A binder for this site on the DUF7344 domain-containing protein from Halobacteria has to satisfy two kinds of chemistry at once. Leucine, alanine and aromatic side chains offer a surface to bury, but beside them lie acidic groups, which are costly to take out of water unless they receive a polar partner.

Target sequence: MTSSSPPSDSAVLSPLSLDTVLELLANQRRRFALYSLLTADGSSVEFEPLIEDVATLEAALTEDALTRERYQDVAADLYQWHLPVLDDVGIIDYDPRQDLIRVFEDSCLRKWTLRVQQDEFL

Starting sequence of the 84-residue minibinder: SSYERFVEAFGSDEGLRDALELFVDLLEENGVTDKFEEFLESHPDEPRVLFRNNFAGFLSFWRESGLSPEQFKIFLRVAVQLAQ

Here is the predicted structure of the unmutated complex.
Amino acid sequence: MTSSSPPSDSAVLSPLSLDTVLELLANQRRRFALYSLLTADGSSVEFEPLIEDVATLEAALTEDALTRERYQDVAADLYQWHLPVLDDVGIIDYDPRQDLIRVFEDSCLRKWTLRVQQDEFL
Amino acid sequence: SSYERFVEAFGSDEGLRDALELFVDLLEENGVTDKFEEFLESHPDEPRVLFRNNFAGFLSFWRESGLSPEQFKIFLRVAVQLAQ
């Protein structure tokens, strides 16, 4: 049932549509994940630092202490919902066996994410 | 030093003077100026785009510094004002 053929090099690297980019940016927690993923040093990000970044931003913006409960909620939500969404559109590749998130460049997503980031923290 | 260049990049802008002073005061009061110097040396971008282009690195700097979430919120706002 699965494809075992090599992936097409154009299918993985196709630019995201503007509609897709805007849908990705319509959720605050997903925006925070993108701010971390798209500005990381190198093309790979570990799962735990991503959780820490997102939880840190949420705690800072709500002026709440960073608690175990928030960390666990962020981890579960990223793992069950946001990482699969990002993987489905092709901007990340996540293998739980390696605990590593590979990030692929998309200029439209990067441009809009950085513009939105500017307004997010004013 | 990289830190001196960072401060000089914003020091002549009257609209940013108060934000820059608060930023510097927060670094000094919390004893993290050396760590911030290390961040600057690792990310040789122009100061105005430094935080925007290296946001994940900035978050790592904050966590390693031990600043509280309240201090980080102030720090984040000031960094964004400096970066425009």

All structures here were predicted, and every change in binding was a computational model's judgment of those structures, not a measurement.

The first mutant carried F72I in binder helix 5, where Phe72 rested against the target's Thr56 and Ala60. Predicted affinity rose, and this became the working design. Ile72 kept both contacts, while the binder's Pro69 reached target Ala59 and its Leu76 reached target Leu57, although helix 4 lost some packing. The smaller side chain probably let helix 5 settle more snugly.

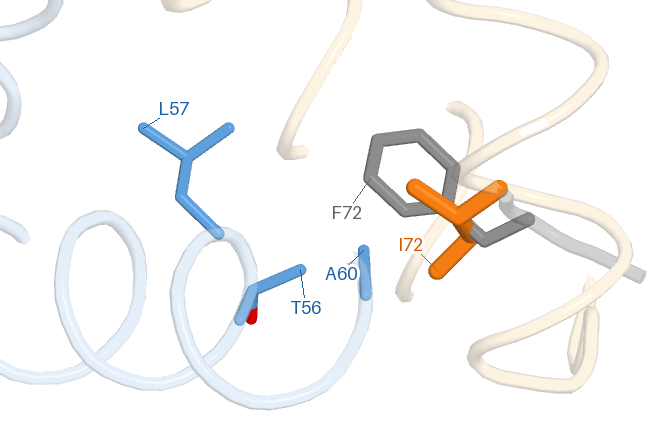
F72I is shown beside target Thr56, Leu57 and Ala60, with the old side chain gray, the new one orange and target residues blue. The close-ups each come from a single predicted structure, whose polar contacts are dashed; the text counts only contacts that most of the models share.

Next came N53Q, K73N and L76N together. Asn53 only grazed the target, Lys73 formed a salt bridge with target Glu63, and Leu76 lay against target Leu57 and Phe121. The mutant was far inferior by the score and could not be placed reliably on the target. Losing a charge pair and a hydrophobic contact together was a plausible cause.

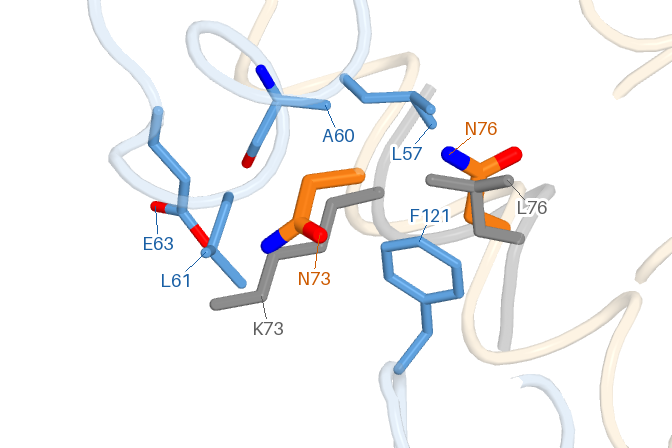
K73N and L76N are overlaid on the earlier pose, near target Leu57, Glu63 and Phe121.

Another mutant combined R52P, L59F and K73F. In helix 4, Arg52 brushed target Thr39 and Leu114, and Leu59 sat on target Asp53 and Leu57; in helix 5, Lys73 paired with target Glu63. Predicted affinity fell sharply. Phe73 exchanged the salt bridge for contact with target Leu61 and Phe121, and Phe59 added target Thr56. The lost charge, the extra bulk or a proline within a helix could each have hurt.

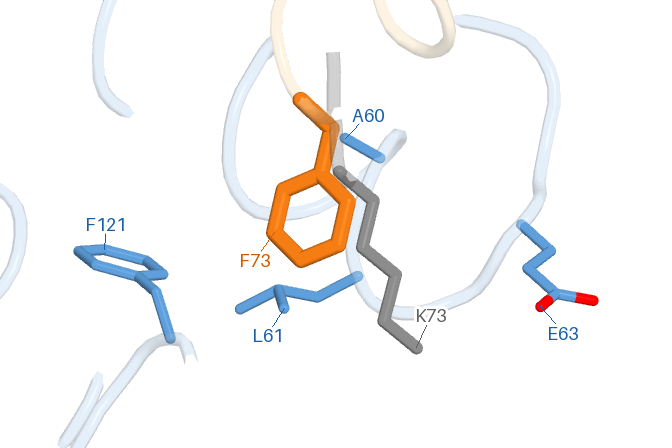
K73F is shown with target Ala60, Leu61, Glu63 and Phe121.

L59F was then made alone, replacing the leucine that covered target Asp53 and Leu57. It gave a much poorer predicted binder, so this mutation was damaging without the other two. The ring again reached target Thr56, but the binder's Pro69 came away from target Glu63 and Asp64. Added bulk at one point seemed to lift another part of the interface.

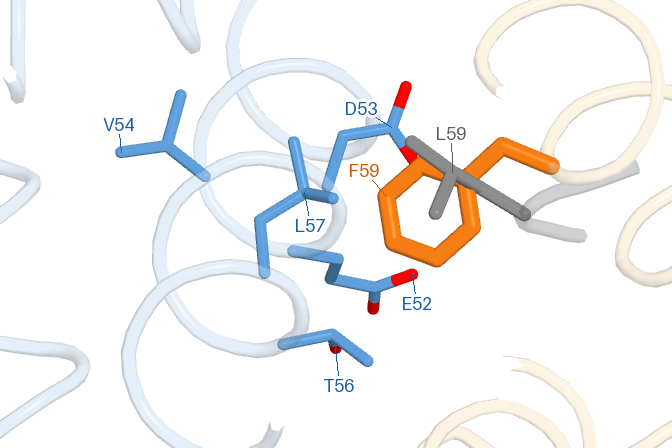
L59F is shown among target Asp53, Thr56 and Leu57.

R63H altered the helix 4 arginine that formed salt bridges with target Glu52 and Asp53. By the score, the result was far inferior. His63 made hydrogen bonds to target Asp53 and Thr56, but neither salt bridge survived. A shorter, mostly neutral side chain was probably a weak answer to adjacent carboxylates.

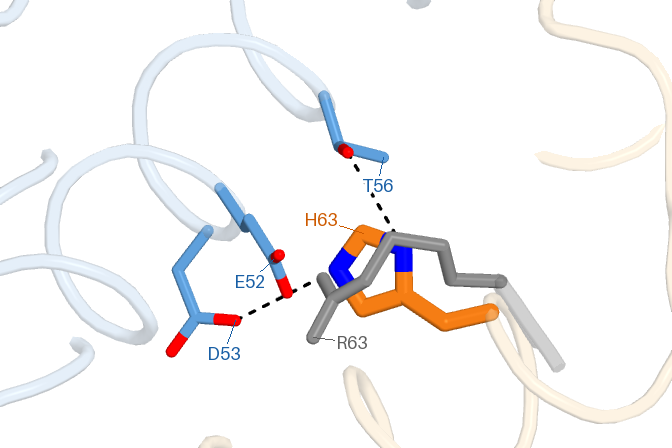
R63H is shown facing target Glu52, Asp53 and Thr56.

A56S added a hydroxyl in helix 4, where Ala56 touched target Ser36 and Thr39 and made a backbone hydrogen bond to the latter. This was a better predicted binder and became the working design. Ser56 kept the backbone bond and gained a hydrogen bond to target Asp53, while the binder's Arg52 regained its packing against target Leu114. Serine apparently gave the acid a partner at little cost in space.

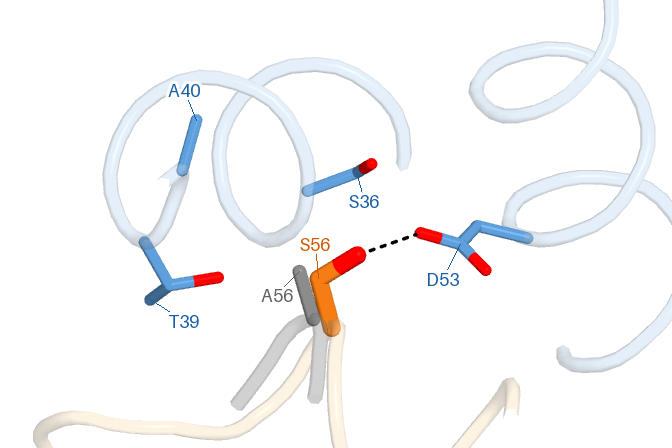
A56S is shown with target Ser36, Thr39, Ala40 and Asp53.

R52W put a large aromatic group where Arg52 leaned on target Leu114. Predicted affinity fell steeply. Trp52 lay against target Gln117 and Gln118 instead, suggesting that the rigid ring could not fit against the leucine and found these polar neighbours a poor substitute.

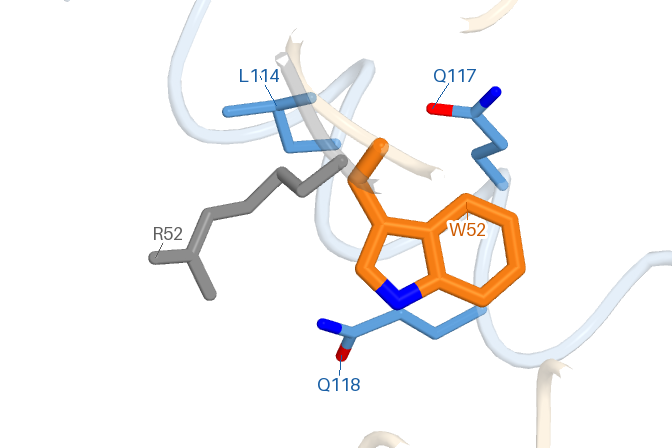
R52W is shown near target Leu114, Gln117 and Gln118.

N53H, F55H and L59R changed helix 4 together. Asn53 skimmed target Thr39, Phe55 nestled against target Tyr35, Thr39 and Leu57, and Leu59 shared that leucine. The mutant was a far poorer predicted binder, with no dependable bound arrangement. Polar groups in place of two hydrophobic side chains likely spoiled the cover over target Leu57, though no single mutation could be blamed.

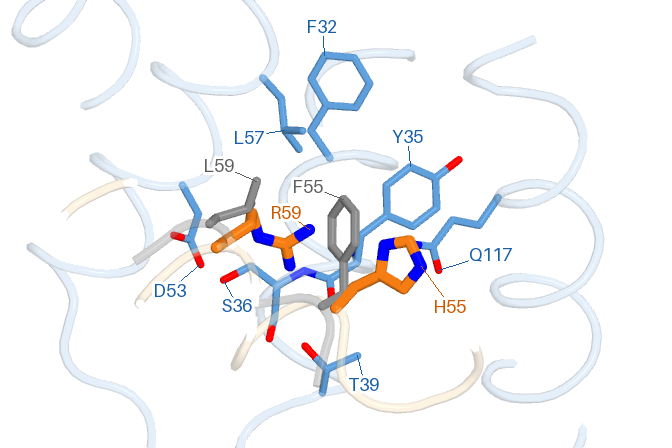
F55H and L59R are overlaid on the earlier pose, beside target Tyr35, Thr39, Asp53 and Leu57.

I72F returned phenylalanine to the position where Ile72 contacted target Thr56 and Ala60. The reversal was far inferior by the score. Phe72 held only target Ala60, the binder's Ser56 lost its backbone hydrogen bond, and its Pro69 left target Ala59. Despite new contacts elsewhere, the ring appeared to disturb the seating of both helices.

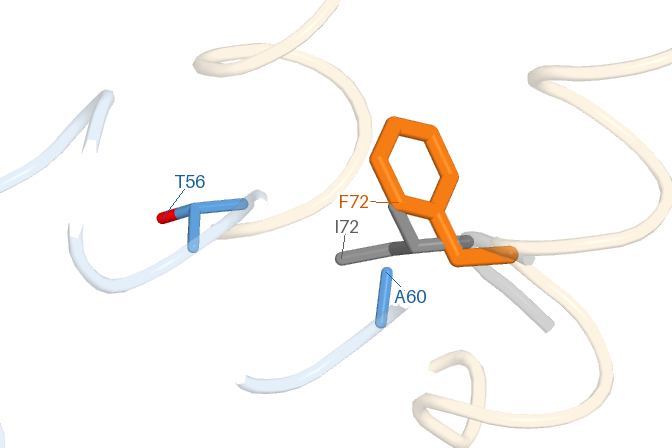
I72F is shown against target Thr56 and Ala60.

R52K, R63K and I72N were tried as a set. Arg52 touched target Leu114, Arg63 bridged the target's acidic pair and hydrogen-bonded to its Thr56, and Ile72 covered target Thr56 and Ala60. A large fall in predicted affinity followed. The lysines preserved the leucine contact and salt bridges, but Asn72 reached only target Ala60, and the hydrogen bonds to target Thr56 and Asp53 disappeared. Keeping the charges was evidently insufficient when packing and hydrogen bonding also changed.

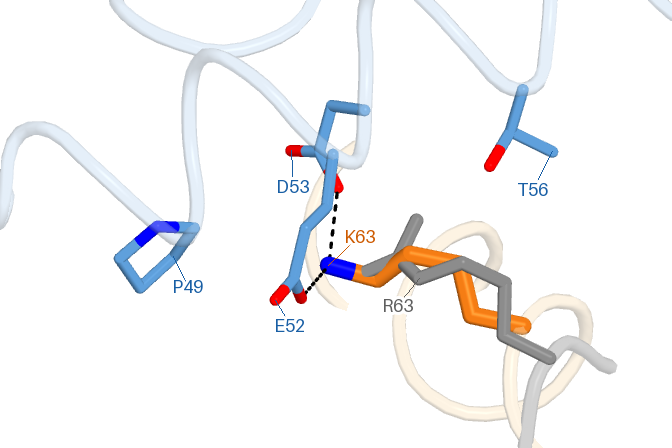
R63K is shown with target Pro49, Glu52, Asp53 and Thr56.

L76F enlarged the helix 5 residue lying on target Leu57 and Phe121. The mutant was a poorer predicted binder. Phe76 kept those partners and added target Tyr35 and Gln117, so the contacts alone did not explain the loss. Touching more residues need not mean fitting them better.

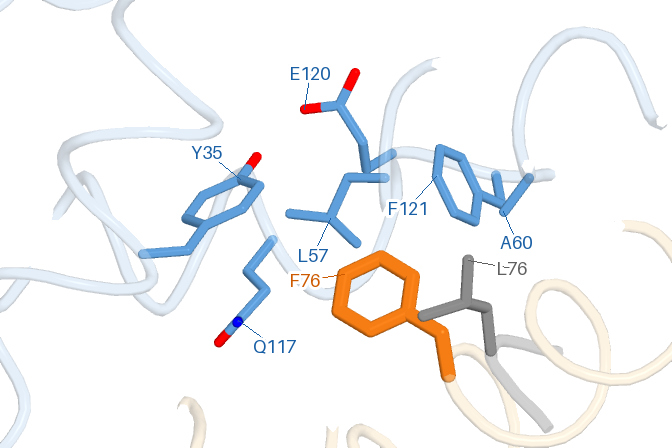
L76F is shown among target Tyr35, Leu57, Gln117 and Phe121.

R52N shortened and neutralized the side chain resting on target Leu114. Predicted affinity was essentially unchanged, and the working design kept arginine. Asn52 still met the leucine, which tryptophan had left, suggesting that fit mattered more here than positive charge.

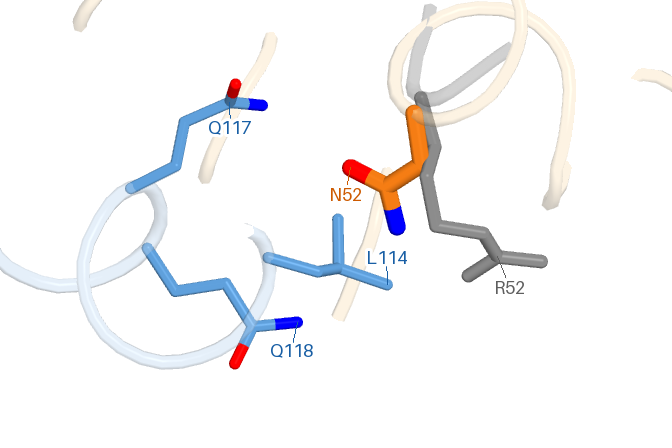
R52N is shown near target Leu114, Gln117 and Gln118.

K73Q, L76A and A83R all fell in helix 5. Lys73 paired with target Glu63, Leu76 contacted target Leu57 and Phe121, and Ala83 had no lasting partner. The combination was far inferior by the score, and its position on the target was uncertain. As with the earlier asparagines, removing both the charge at 73 and the leucine at 76 was the likely trouble.

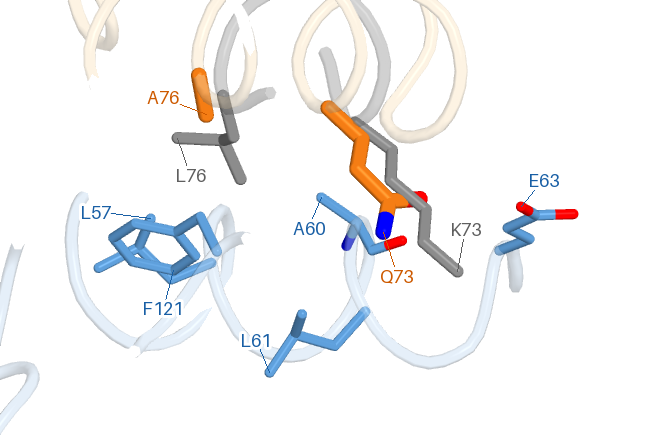
K73Q and L76A are overlaid on the earlier pose, near target Leu57, Glu63 and Phe121.

The next mutant joined S56H, I72A and L76Y. Ser56 bonded to target Thr39 and Asp53, Ile72 sat on target Thr56 and Ala60, and Leu76 on target Leu57 and Phe121. Predicted affinity fell a long way. His56 retained only the bond to target Asp53, and Ala72 scarcely reached the target. Tyr76 gained a hydrogen bond to the backbone of target Gln117, which presumably could not offset the altered sizes at three fitted positions.

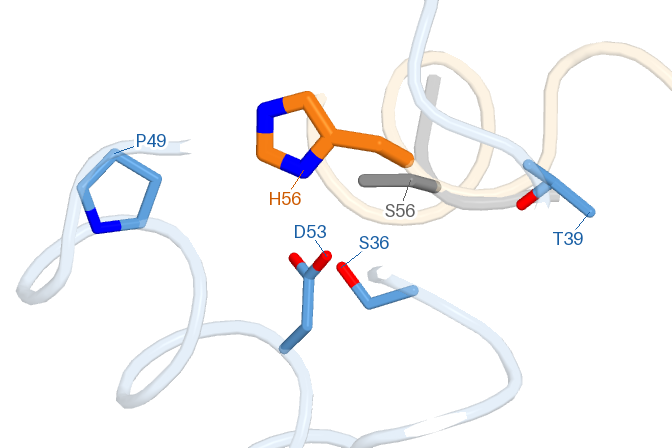
S56H is shown with target Ser36, Thr39, Pro49 and Asp53.

K73R conserved the charge of a lysine that touched target Ala60 and paired with target Glu63. It proved inferior by the score. Arg73 kept both interactions and added packing and a backbone hydrogen bond at target Leu61, leaving no obvious explanation in the contacts.

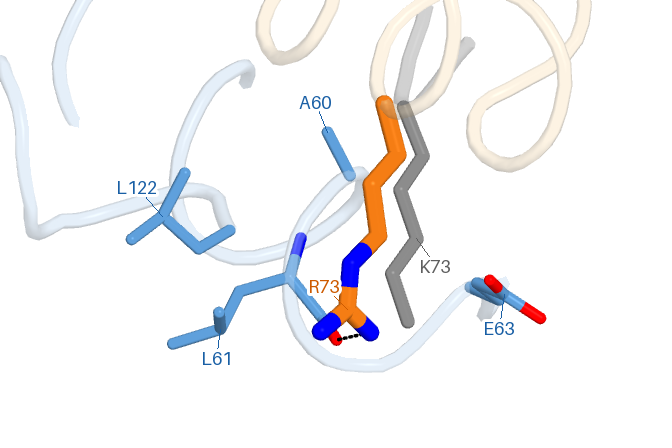
K73R is shown beside target Ala60, Leu61 and Glu63.

D45G, E70R and I74E came together. The binder's Asp45, in a loop, and Ile74, in helix 5, had no regular contact with the target, whereas its Glu70 sat near the like charge of target Glu63. The mutant was superior by the score, and all three mutations entered the working design. Arg70 formed a salt bridge with target Glu63, although the binder's Ser56 lost its backbone hydrogen bond. Turning repulsion into attraction was a plausible contribution, but E70R was never tested alone.

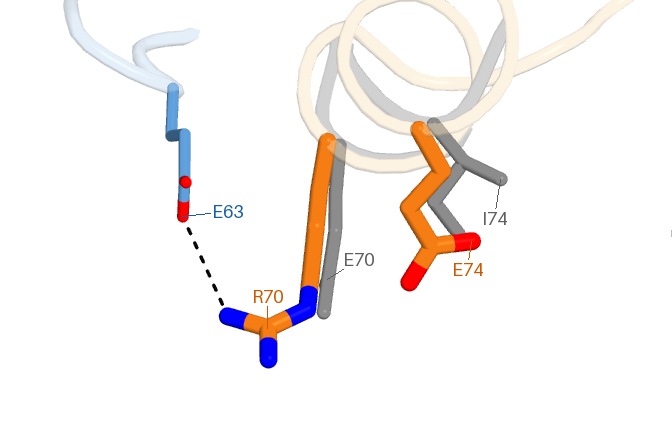
E70R and I74E are shown with target Glu63.

R63G removed the side chain that engaged target Glu52, Asp53 and Thr56. This made a much poorer predicted binder. Gly63 had no persistent target contact, and the binder's Ile72 slipped off target Thr56. Together with R63H, this pointed to a need for positive charge here, though glycine may also have loosened the helix.

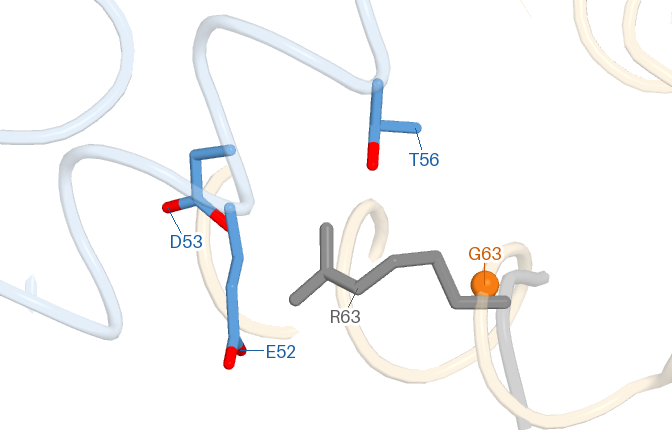
R63G is shown opposite target Glu52, Asp53 and Thr56.

The best design overall carried D45G, A56S, E70R, F72I and I74E. It was a far better predicted binder than the start, with a confidently modelled interface.

Its sequence: SSYERFVEAFGSDEGLRDALELFVDLLEENGVTDKFEEFLESHPGEPRVLFRNNFSGFLSFWRESGLSPRQIKEFLRVAVQLAQ

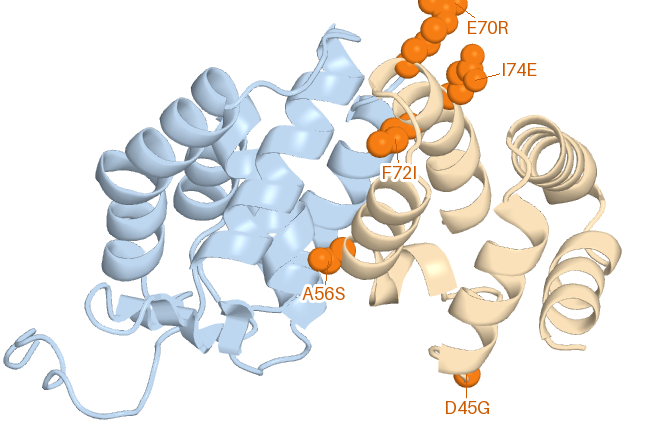
The whole final complex is shown with the target pale blue, the binder pale orange and side chains that differ from the start as orange spheres.

The predictions favored a binder that used helices 4 and 5 to combine closely sized hydrophobic groups with partners for the target's acids. Binder Phe55, Leu59 and Leu76 gathered around target Leu57 and extended to its Tyr35 and Phe121, while binder Ile72 fitted over target Thr56 and Ala60. On the polar side, the preferred design set Arg63 against target Glu52 and Asp53, a small hydrogen-bond donor at 56 beside that same aspartate, and Lys73 and Arg70 near target Glu63. Position 52 accepted either arginine or asparagine against target Leu114.

The predictions argued against phenylalanine at binder positions 59, 72 and 76, tryptophan at 52, arginine at 73 and loss of the charge at 63. Combinations that made the central hydrophobic residues polar or very small also fared badly. At this site, matching size and charge served predicted affinity better than simply adding contacts.